An arginine, with a histidine two places away on either side, stands on a β-strand of our target, a YCII-related domain-containing protein from Streptomyces. Around it lie hydrophobic strand residues, a glutamate and the chain's C-terminal tail. The binder is a nanobody, numbered sequentially along its chain and not by an antibody scheme.

Target sequence: MRLVYVAMTCKAAKPVTDPEVVNSALRWADHEHGALEHARIHMSRTGACAVLFINSRAPADAQDYCRKLVIQALDGEPALAGWSLSECTPLPSL

Starting nanobody: EVQLVESGGGLVQAGGSLRLSCVASGIDIDELVVAWYRQPPGNERDWVATIVDDKIRYADSVKGRFTVSRDNAKNTLYLQMNSLEPEDTATYYCWDPLLRIWGQGTLVTVSS

Predicted starting complex, target first:
Amino acid sequence: MRLVYVAMTCKAAKPVTDPEVVNSALRWADHEHGALEHARIHMSRTGACAVLFINSRAPADAQDYCRKLVIQALDGEPALAGWSLSECTPLPSL
Amino acid sequence: EVQLVESGGGLVQAGGSLRLSCVASGIDIDELVVAWYRQPPGNERDWVATIVDDKIRYADSVKGRFTVSRDNAKNTLYLQMNSLEPEDTATYYCWDPLLRIWGQGTLVTVSS
Repeated sequence: MRLVYVAMTCKAAKPVTDPEVVNSALRWADHEHGALEHARIHMSRTGACAVLFINSRAPADAQDYCRKLVIQALDGEPALAGWSLSECTPLPSL
Repeated sequence: EVQLVESGGGLVQAGGSLRLSCVASGIDIDELVVAWYRQPPGNERDWVATIVDDKIRYADSVKGRFTVSRDNAKNTLYLQMNSLEPEDTATYYCWDPLLRIWGQGTLVTVSS
């Protein structure tokens, strides 16, 4: 099980506050591989951060997979318009 | 505002057992991704176990000897350590990667 920290920034005046909006977008973006086993999401005033749990179905580079996954999720969800990926960092020792 | 506080460390003989606690404040522990890490003296922190919801993962070196459990009513995560070996000697930390917070650590010393 590989863990990746991601941070997303929103510059909109009325940011989304429901983490299910982010979770659904990530699940949609992961439809081809089914590699996102779990996402733990924390919403903030300026965006969101999450820990993504990536199983062995994803390509070997989990950080690269998560970067692409988040970008695709943000592009595919109209409620997240204006959101961008600001950090994508593998977590230590897993 | 959010804090994690570890306790339960001490001196124990090889083959013995200890139970560590991680008490969360400022947030419900079931909202966290909680991991146990350990830092042997003079070494880097090594991952021990992770719990998210009801899924638990263990490092190979502790699998079968250590058990993680959670008590939401006490806002506490536990690490039950059995069959302790001198190589388990370390400061043990609980950590939440989502909010990037560490506890202060609790020292476990296993003597042969």

Nothing here is measured in a lab: the structures are computed, and each effect is judged from the modelled interface.

At the start, the nanobody's CDR1 meets target R40 through the backbone of D30, while V33 rests against R40 and F53. In CDR2, V52 touches target F53, D53 bonds with H38 and R40, and K55 pairs with E37. Framework W47 lies against target L94. In CDR3, P97, L98 and L99 cover a largely hydrophobic patch, and R100 reaches target Y5 and E87. Mutations are always in the nanobody, and each design is built on and compared with the best so far, which we call the template.

Given V33L/R100L, the first design is expected to fall far short of the template in binding. No reliable complex emerges, so we can only reason from the old contacts. Leucine at 100 cannot keep the salt bridge to target E87, and leucine at 33 needs more room than valine beside target R40 and F53. Either could be responsible.

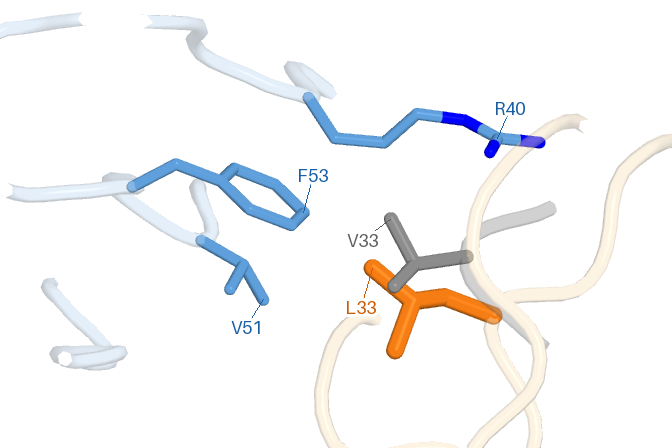
V33L with target R40, V51 and F53; in the close-ups the old side chain is gray, the new one orange and target residues blue. These views use one predicted model apiece and draw its polar contacts as dashes; some don't hold up in repeat predictions, and the text doesn't count them.

Once V52W/L99F is made, the predicted interaction is strengthened. V52 touches only target F53, whereas tryptophan spans H38, F53 and L94. F99 keeps the leucine's contact with target H42, and the nanobody's W95 gains one with P92. A broad ring plausibly suits this aromatic and aliphatic surface, though the credit belongs to the pair. Both mutations enter the template.

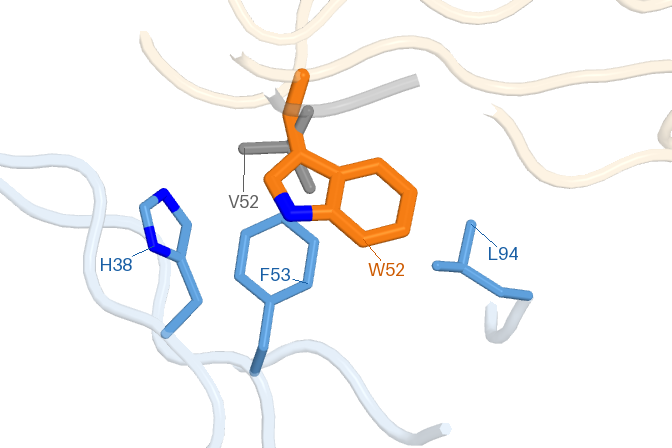
V52W with target H38, F53 and L94.

Under I56T/P97V, predicted affinity drops steeply. Position 56 in CDR2 has no stable contact before or after, and V97 keeps the proline's contact with target V51 while adding L91. The contacts do not explain the loss. One possibility is that exchanging proline for a β-branched residue changes the shape of CDR3.

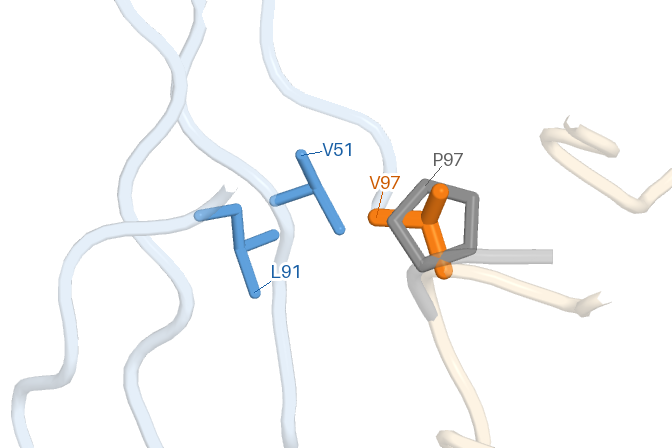
P97V with target V51 and L91.

The D53E/R100F design is predicted to bind far less strongly than the template, and the model cannot place it with confidence. In the template, D53 forms a salt bridge with target R40, and R100 forms one with E87. Glutamate keeps the first charge on a longer arm, while phenylalanine removes the second. Both designs so far without a charge at 100 lack a dependable complex, but each has another mutation.

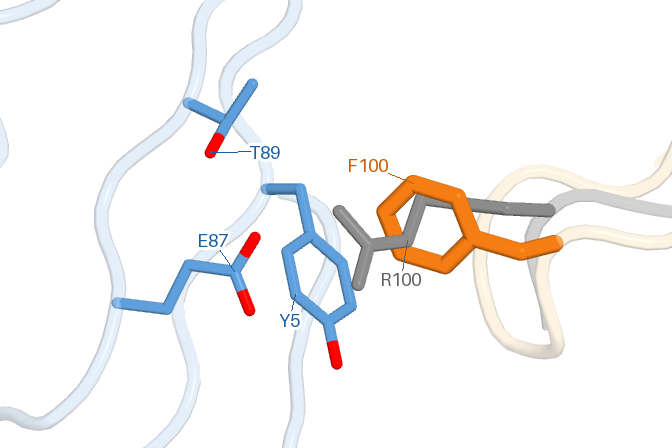
R100F with target Y5, E87 and T89.

Given L32A, the design is expected to surpass the template in binding. Leucine and alanine alike only graze target R40, and the nanobody's D53 actually loses its salt bridge to that residue. This single mutation therefore earns its gain without any evident new contact; perhaps the smaller side chain lets CDR1 settle more comfortably. A32 is carried forward.

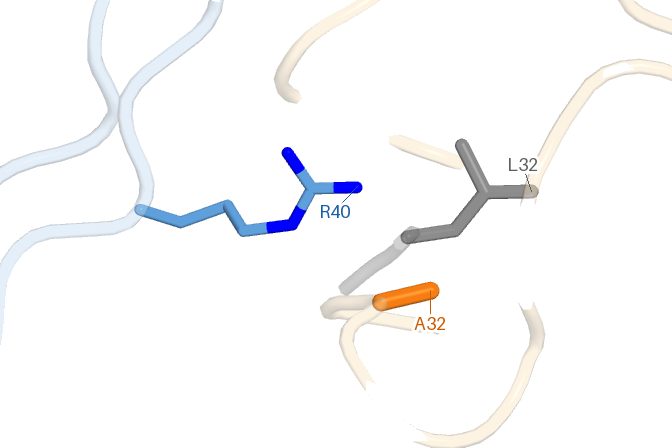
L32A with target R40.

Once E31D/R100K is made, the modelled interaction stays about as it is in the template. Position 31 hydrogen-bonds to target R40 through its backbone, which aspartate does as well as glutamate. Lysine, like arginine, lays its aliphatic stem against target Y5 and offers a positive tip to E87. The chemistry is conserved at both places, and the template is unchanged.

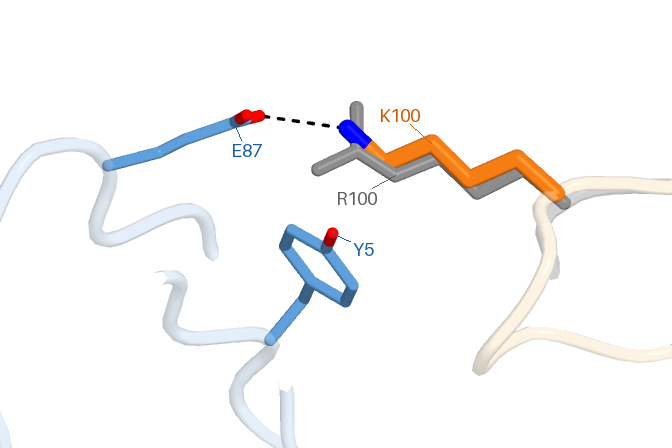
R100K with target Y5 and E87.

Under E31R/R57W, predicted affinity falls sharply. R31 keeps the backbone hydrogen bond but brings a positive charge near target R40. In CDR2, R57 only brushes target M1 and L94, while tryptophan presses against both. The interface rearranges: nanobody W47 gains P92 and S93, and P97 gains L91, but T50 and W52 lose L94, and V33 loses R40. Charge repulsion, displacement by the bulky ring, or both may be at work.

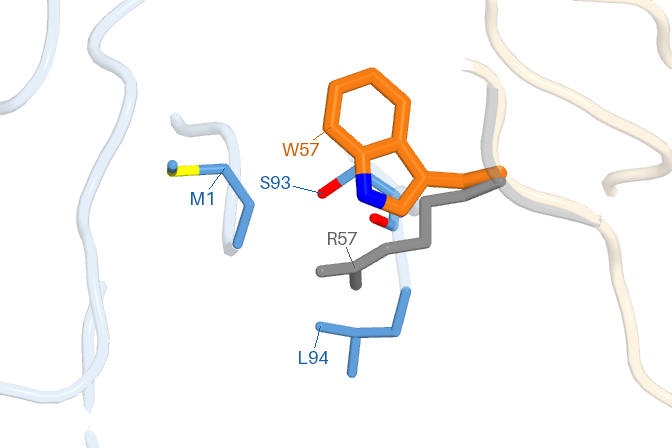
R57W with target M1, S93 and L94, the old binder laid onto the new pose.

The E31D/P97F design is predicted to bind about as strongly as the template. D31 again preserves the backbone bond to target R40. Phenylalanine extends the proline's contact with target V51 to L3, L91 and P92, and R100 also reaches L91. However, nanobody W95 loses L91 and P92, so the new ring may simply take over surface that is already covered.

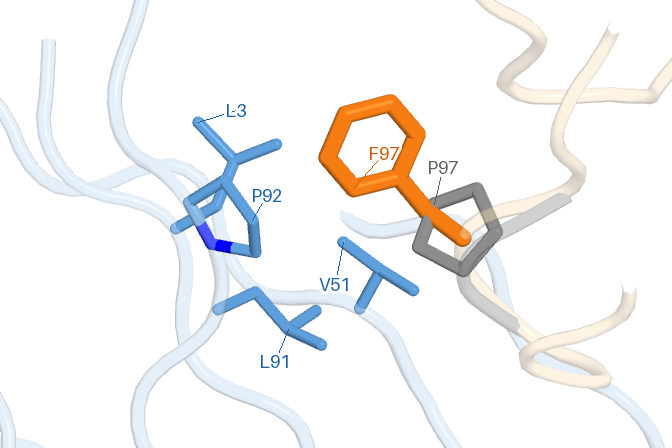
P97F with target L3, V51, L91 and P92.

Given T50S/P97T, the design is expected to bind far more weakly than the template. Serine at 50 in CDR2 still contacts target L94, despite having one methyl group fewer. Threonine at 97 gives up the proline's firm contact with target V51 and only skims Y5, V51 and L91. Looser packing is a reasonable suspect, although T50S may contribute.

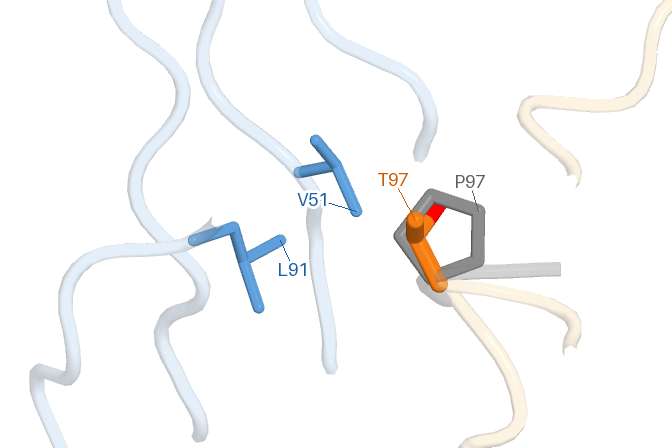
P97T with target V51 and L91.

Once R57G/P97Y is made, the computed interaction becomes stronger. Tyrosine trades the proline's contact with target V51 for L91 and P92, where a flat ring can lie against the tail. Glycine removes a long, charged side chain and lightly touches target S93 and L94. Nanobody W47 shifts from L94 to P92 and K55 gains L94, while V33 loses R40 and W95 loses L91. Since a ring at 97 brought no gain in the previous aromatic design, relief of crowding at 57 may matter. Both mutations join the template.

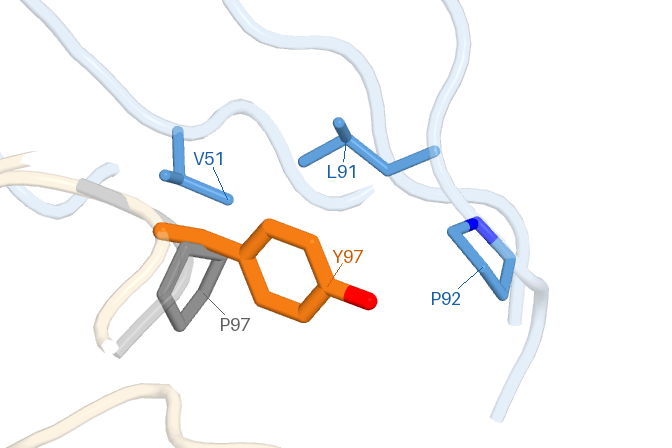
P97Y with target V51, L91 and P92.

Under Y97V/R100Q, predicted affinity goes down heavily. Valine contacts target V51 and L91 but not P92, and nanobody K55 loses L94. Glutamine still lies against target Y5 but, being neutral, cannot form the salt bridge with E87. Valine at 97 and an uncharged residue at 100 have each appeared in poor designs already, so we cannot divide the blame.

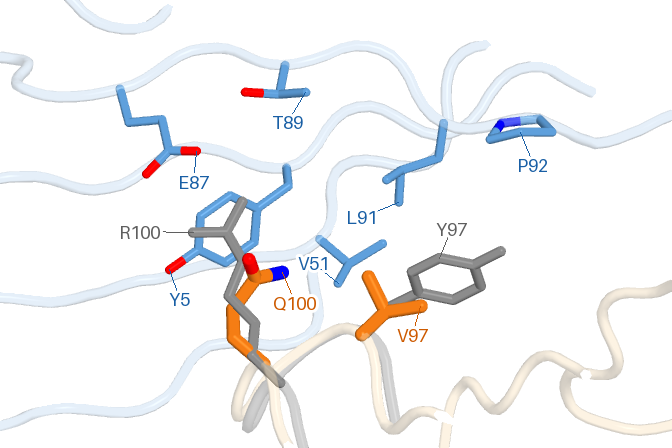
Y97V/R100Q with target Y5, V51, E87, T89, L91 and P92.

The I51L/I56M design is predicted to match the template in binding. Both CDR2 isoleucines are at the very edge of target L94. M56 stays there, L51 has no lasting contact, and nanobody K55 lets go of L94. These peripheral positions seem to accept other hydrophobic residues, and the template stays as it is.

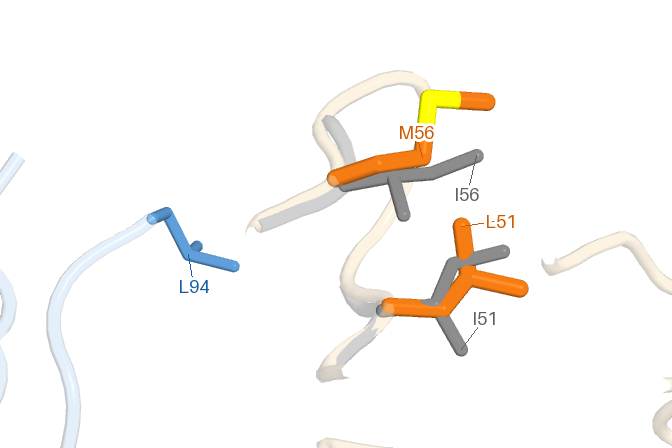
I51L/I56M with target L94.

Given Y97F, the design is expected to equal the template in binding. Phenylalanine meets target L91 and P92 just as tyrosine does. The only difference is the hydroxyl group, which we can infer contributes little.

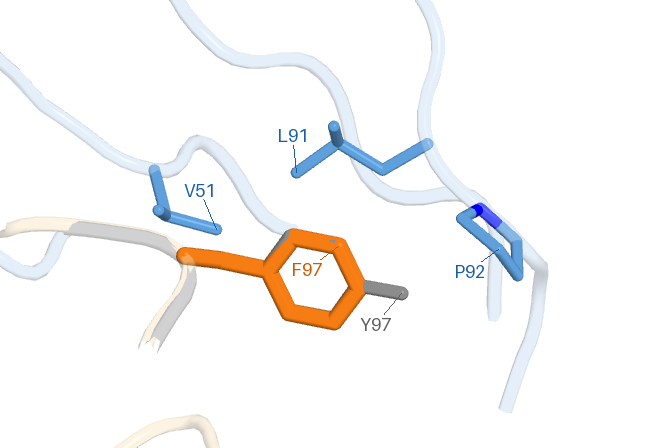
Y97F with target V51, L91 and P92.

Once Y97Q is made, the predicted interaction is essentially preserved. Glutamine keeps the contact with target L91, presumably through its methylene groups, and loses P92. This tempers our picture of position 97: in this template, neither an aromatic ring nor its contact with P92 appears necessary.

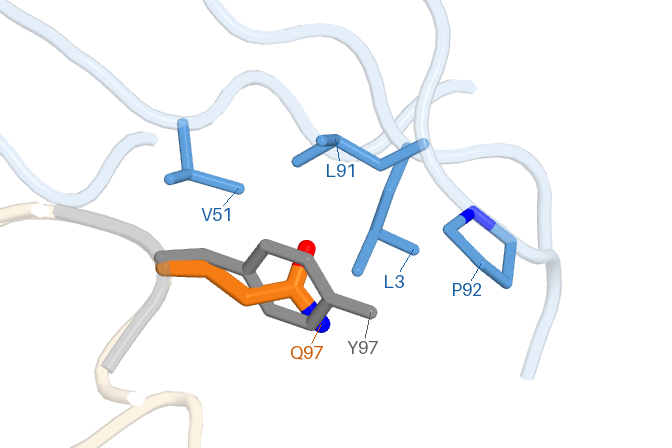
Y97Q with target L3, V51, L91 and P92.

Under G57N/Y97H, predicted affinity declines steeply. Histidine keeps only target L91, and asparagine sits firmly against L94, which glycine merely grazes. Nanobody W47 loses P92 and K55 loses L94, while V33 gains R40 and D53 gains H38. Glutamine at 97 loses P92 without penalty, so suspicion leans toward crowding at 57, though histidine is not cleared.

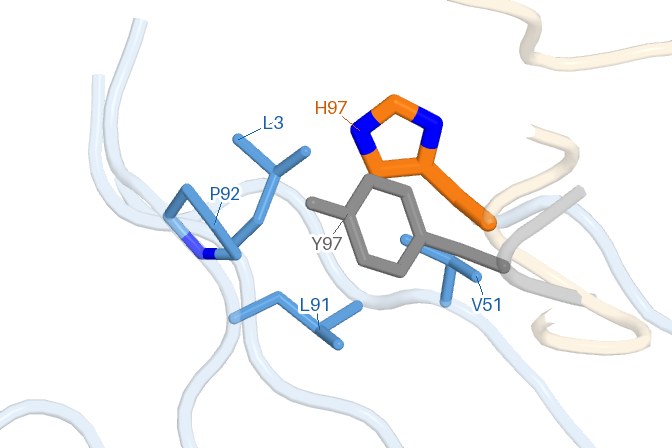
Y97H with target L3, V51, L91 and P92.

The W52V/Y97I design is predicted to bind much less strongly than the template. Valine at 52 keeps target F53 and L94 but cannot reach H38, and isoleucine at 97 keeps only L91. Nanobody D53 regains its salt bridge to R40, which does not rescue the design. The result fits a useful role for W52, but it also fits the poor showing of designs with β-branched residues at 97.

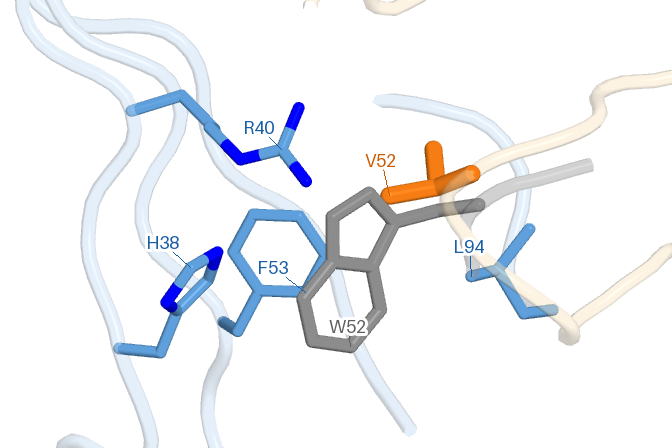
W52V with target H38, R40, F53 and L94.

Given G57S/R100K, the design is expected to bind about as well as the template. Serine only brushes target L94, and lysine retains both Y5 and the salt bridge to E87. Around them, nanobody W47 moves from P92 to L94, V33 gains R40 and D53 gains H38, while K55 loses L94 and Y97 loses P92. Similar shifts accompany G57N/Y97H, so by themselves they are probably a poor guide. The template is retained.

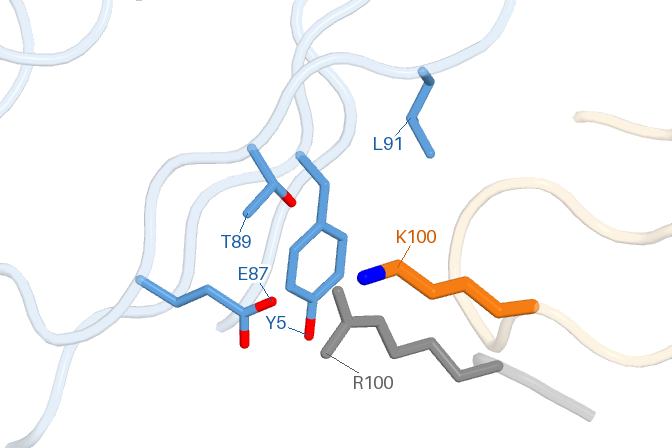
R100K with target Y5, E87, T89 and L91.

Once V33W is made, the modelled interaction is severely undermined. Valine touches only target F53, whereas tryptophan contacts H38, A39, R40, V51 and F53. Meanwhile nanobody Y97 moves from P92 toward L3 and V51, W47 moves from P92 to L94, and K55 loses L94. The large ring probably acts as a wedge that disturbs the fit. Here a single mutation shows that touching more of the target can give a worse prediction.

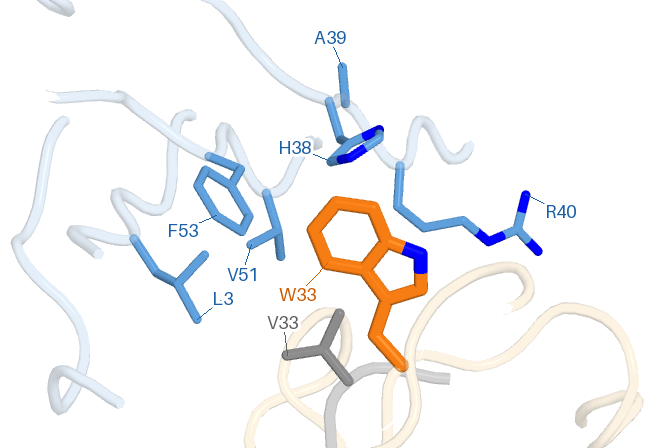
V33W with target L3, H38, A39, R40, V51 and F53.

Under I56P/R100K, predicted affinity falls a long way. K100 keeps target Y5 and E87, as it does in the two designs where it is tolerated, which points to the proline. P56 loses the isoleucine's faint contact with target L94, its neighbor K55 also loses L94, and V33 gains R40 and V51. Proline lacks an amide hydrogen and restricts the backbone, so it may distort CDR2.

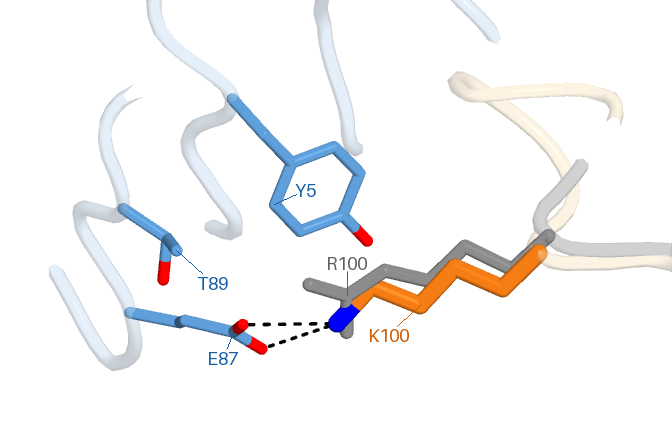
R100K with target Y5, E87 and T89.

The best design overall is the template carrying L32A/V52W/R57G/P97Y/L99F. It is predicted to bind far better than the starting nanobody, and its interface is modelled with confidence.

Final nanobody: EVQLVESGGGLVQAGGSLRLSCVASGIDIDEAVVAWYRQPPGNERDWVATIWDDKIGYADSVKGRFTVSRDNAKNTLYLQMNSLEPEDTATYYCWDYLFRIWGQGTLVTVSS

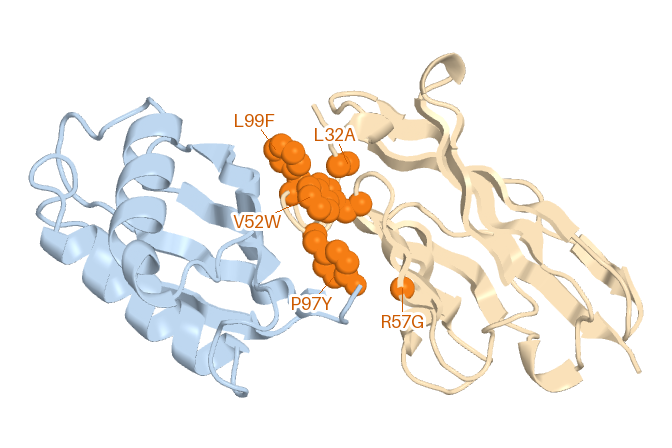
The whole final complex, with the target pale blue, the binder pale orange and the side chains that differ from the start as orange spheres.

For this target, the predictions favor a hydrophobic center with complementary charges beside it. Nanobody L98, never varied here, lies against target R40, H42, C49, A50 and V51, with F99 next to it on H42. A broad aromatic at 52 bridges target H38, F53 and L94, while W47, T50, K55 and Y97 hold the tail at L91, P92 and L94. Position 100 appears to need a long, positive side chain, arginine or lysine, for target Y5 and E87. Position 31 suits an acidic residue, and in the final model E31 meets target R40 with both a backbone hydrogen bond and a salt bridge.

Elsewhere the predictions favor restraint: alanine at 32, valine at 33, glycine or serine at 57, and isoleucine or methionine at 56. At 97, tyrosine, phenylalanine and glutamine serve about equally. The clearest thing to avoid is tryptophan at 33, followed by proline at 56. A neutral residue at 100, a β-branched residue or histidine at 97, arginine at 31, and tryptophan or asparagine at 57 are also best avoided, with the caution that each is seen only alongside another mutation.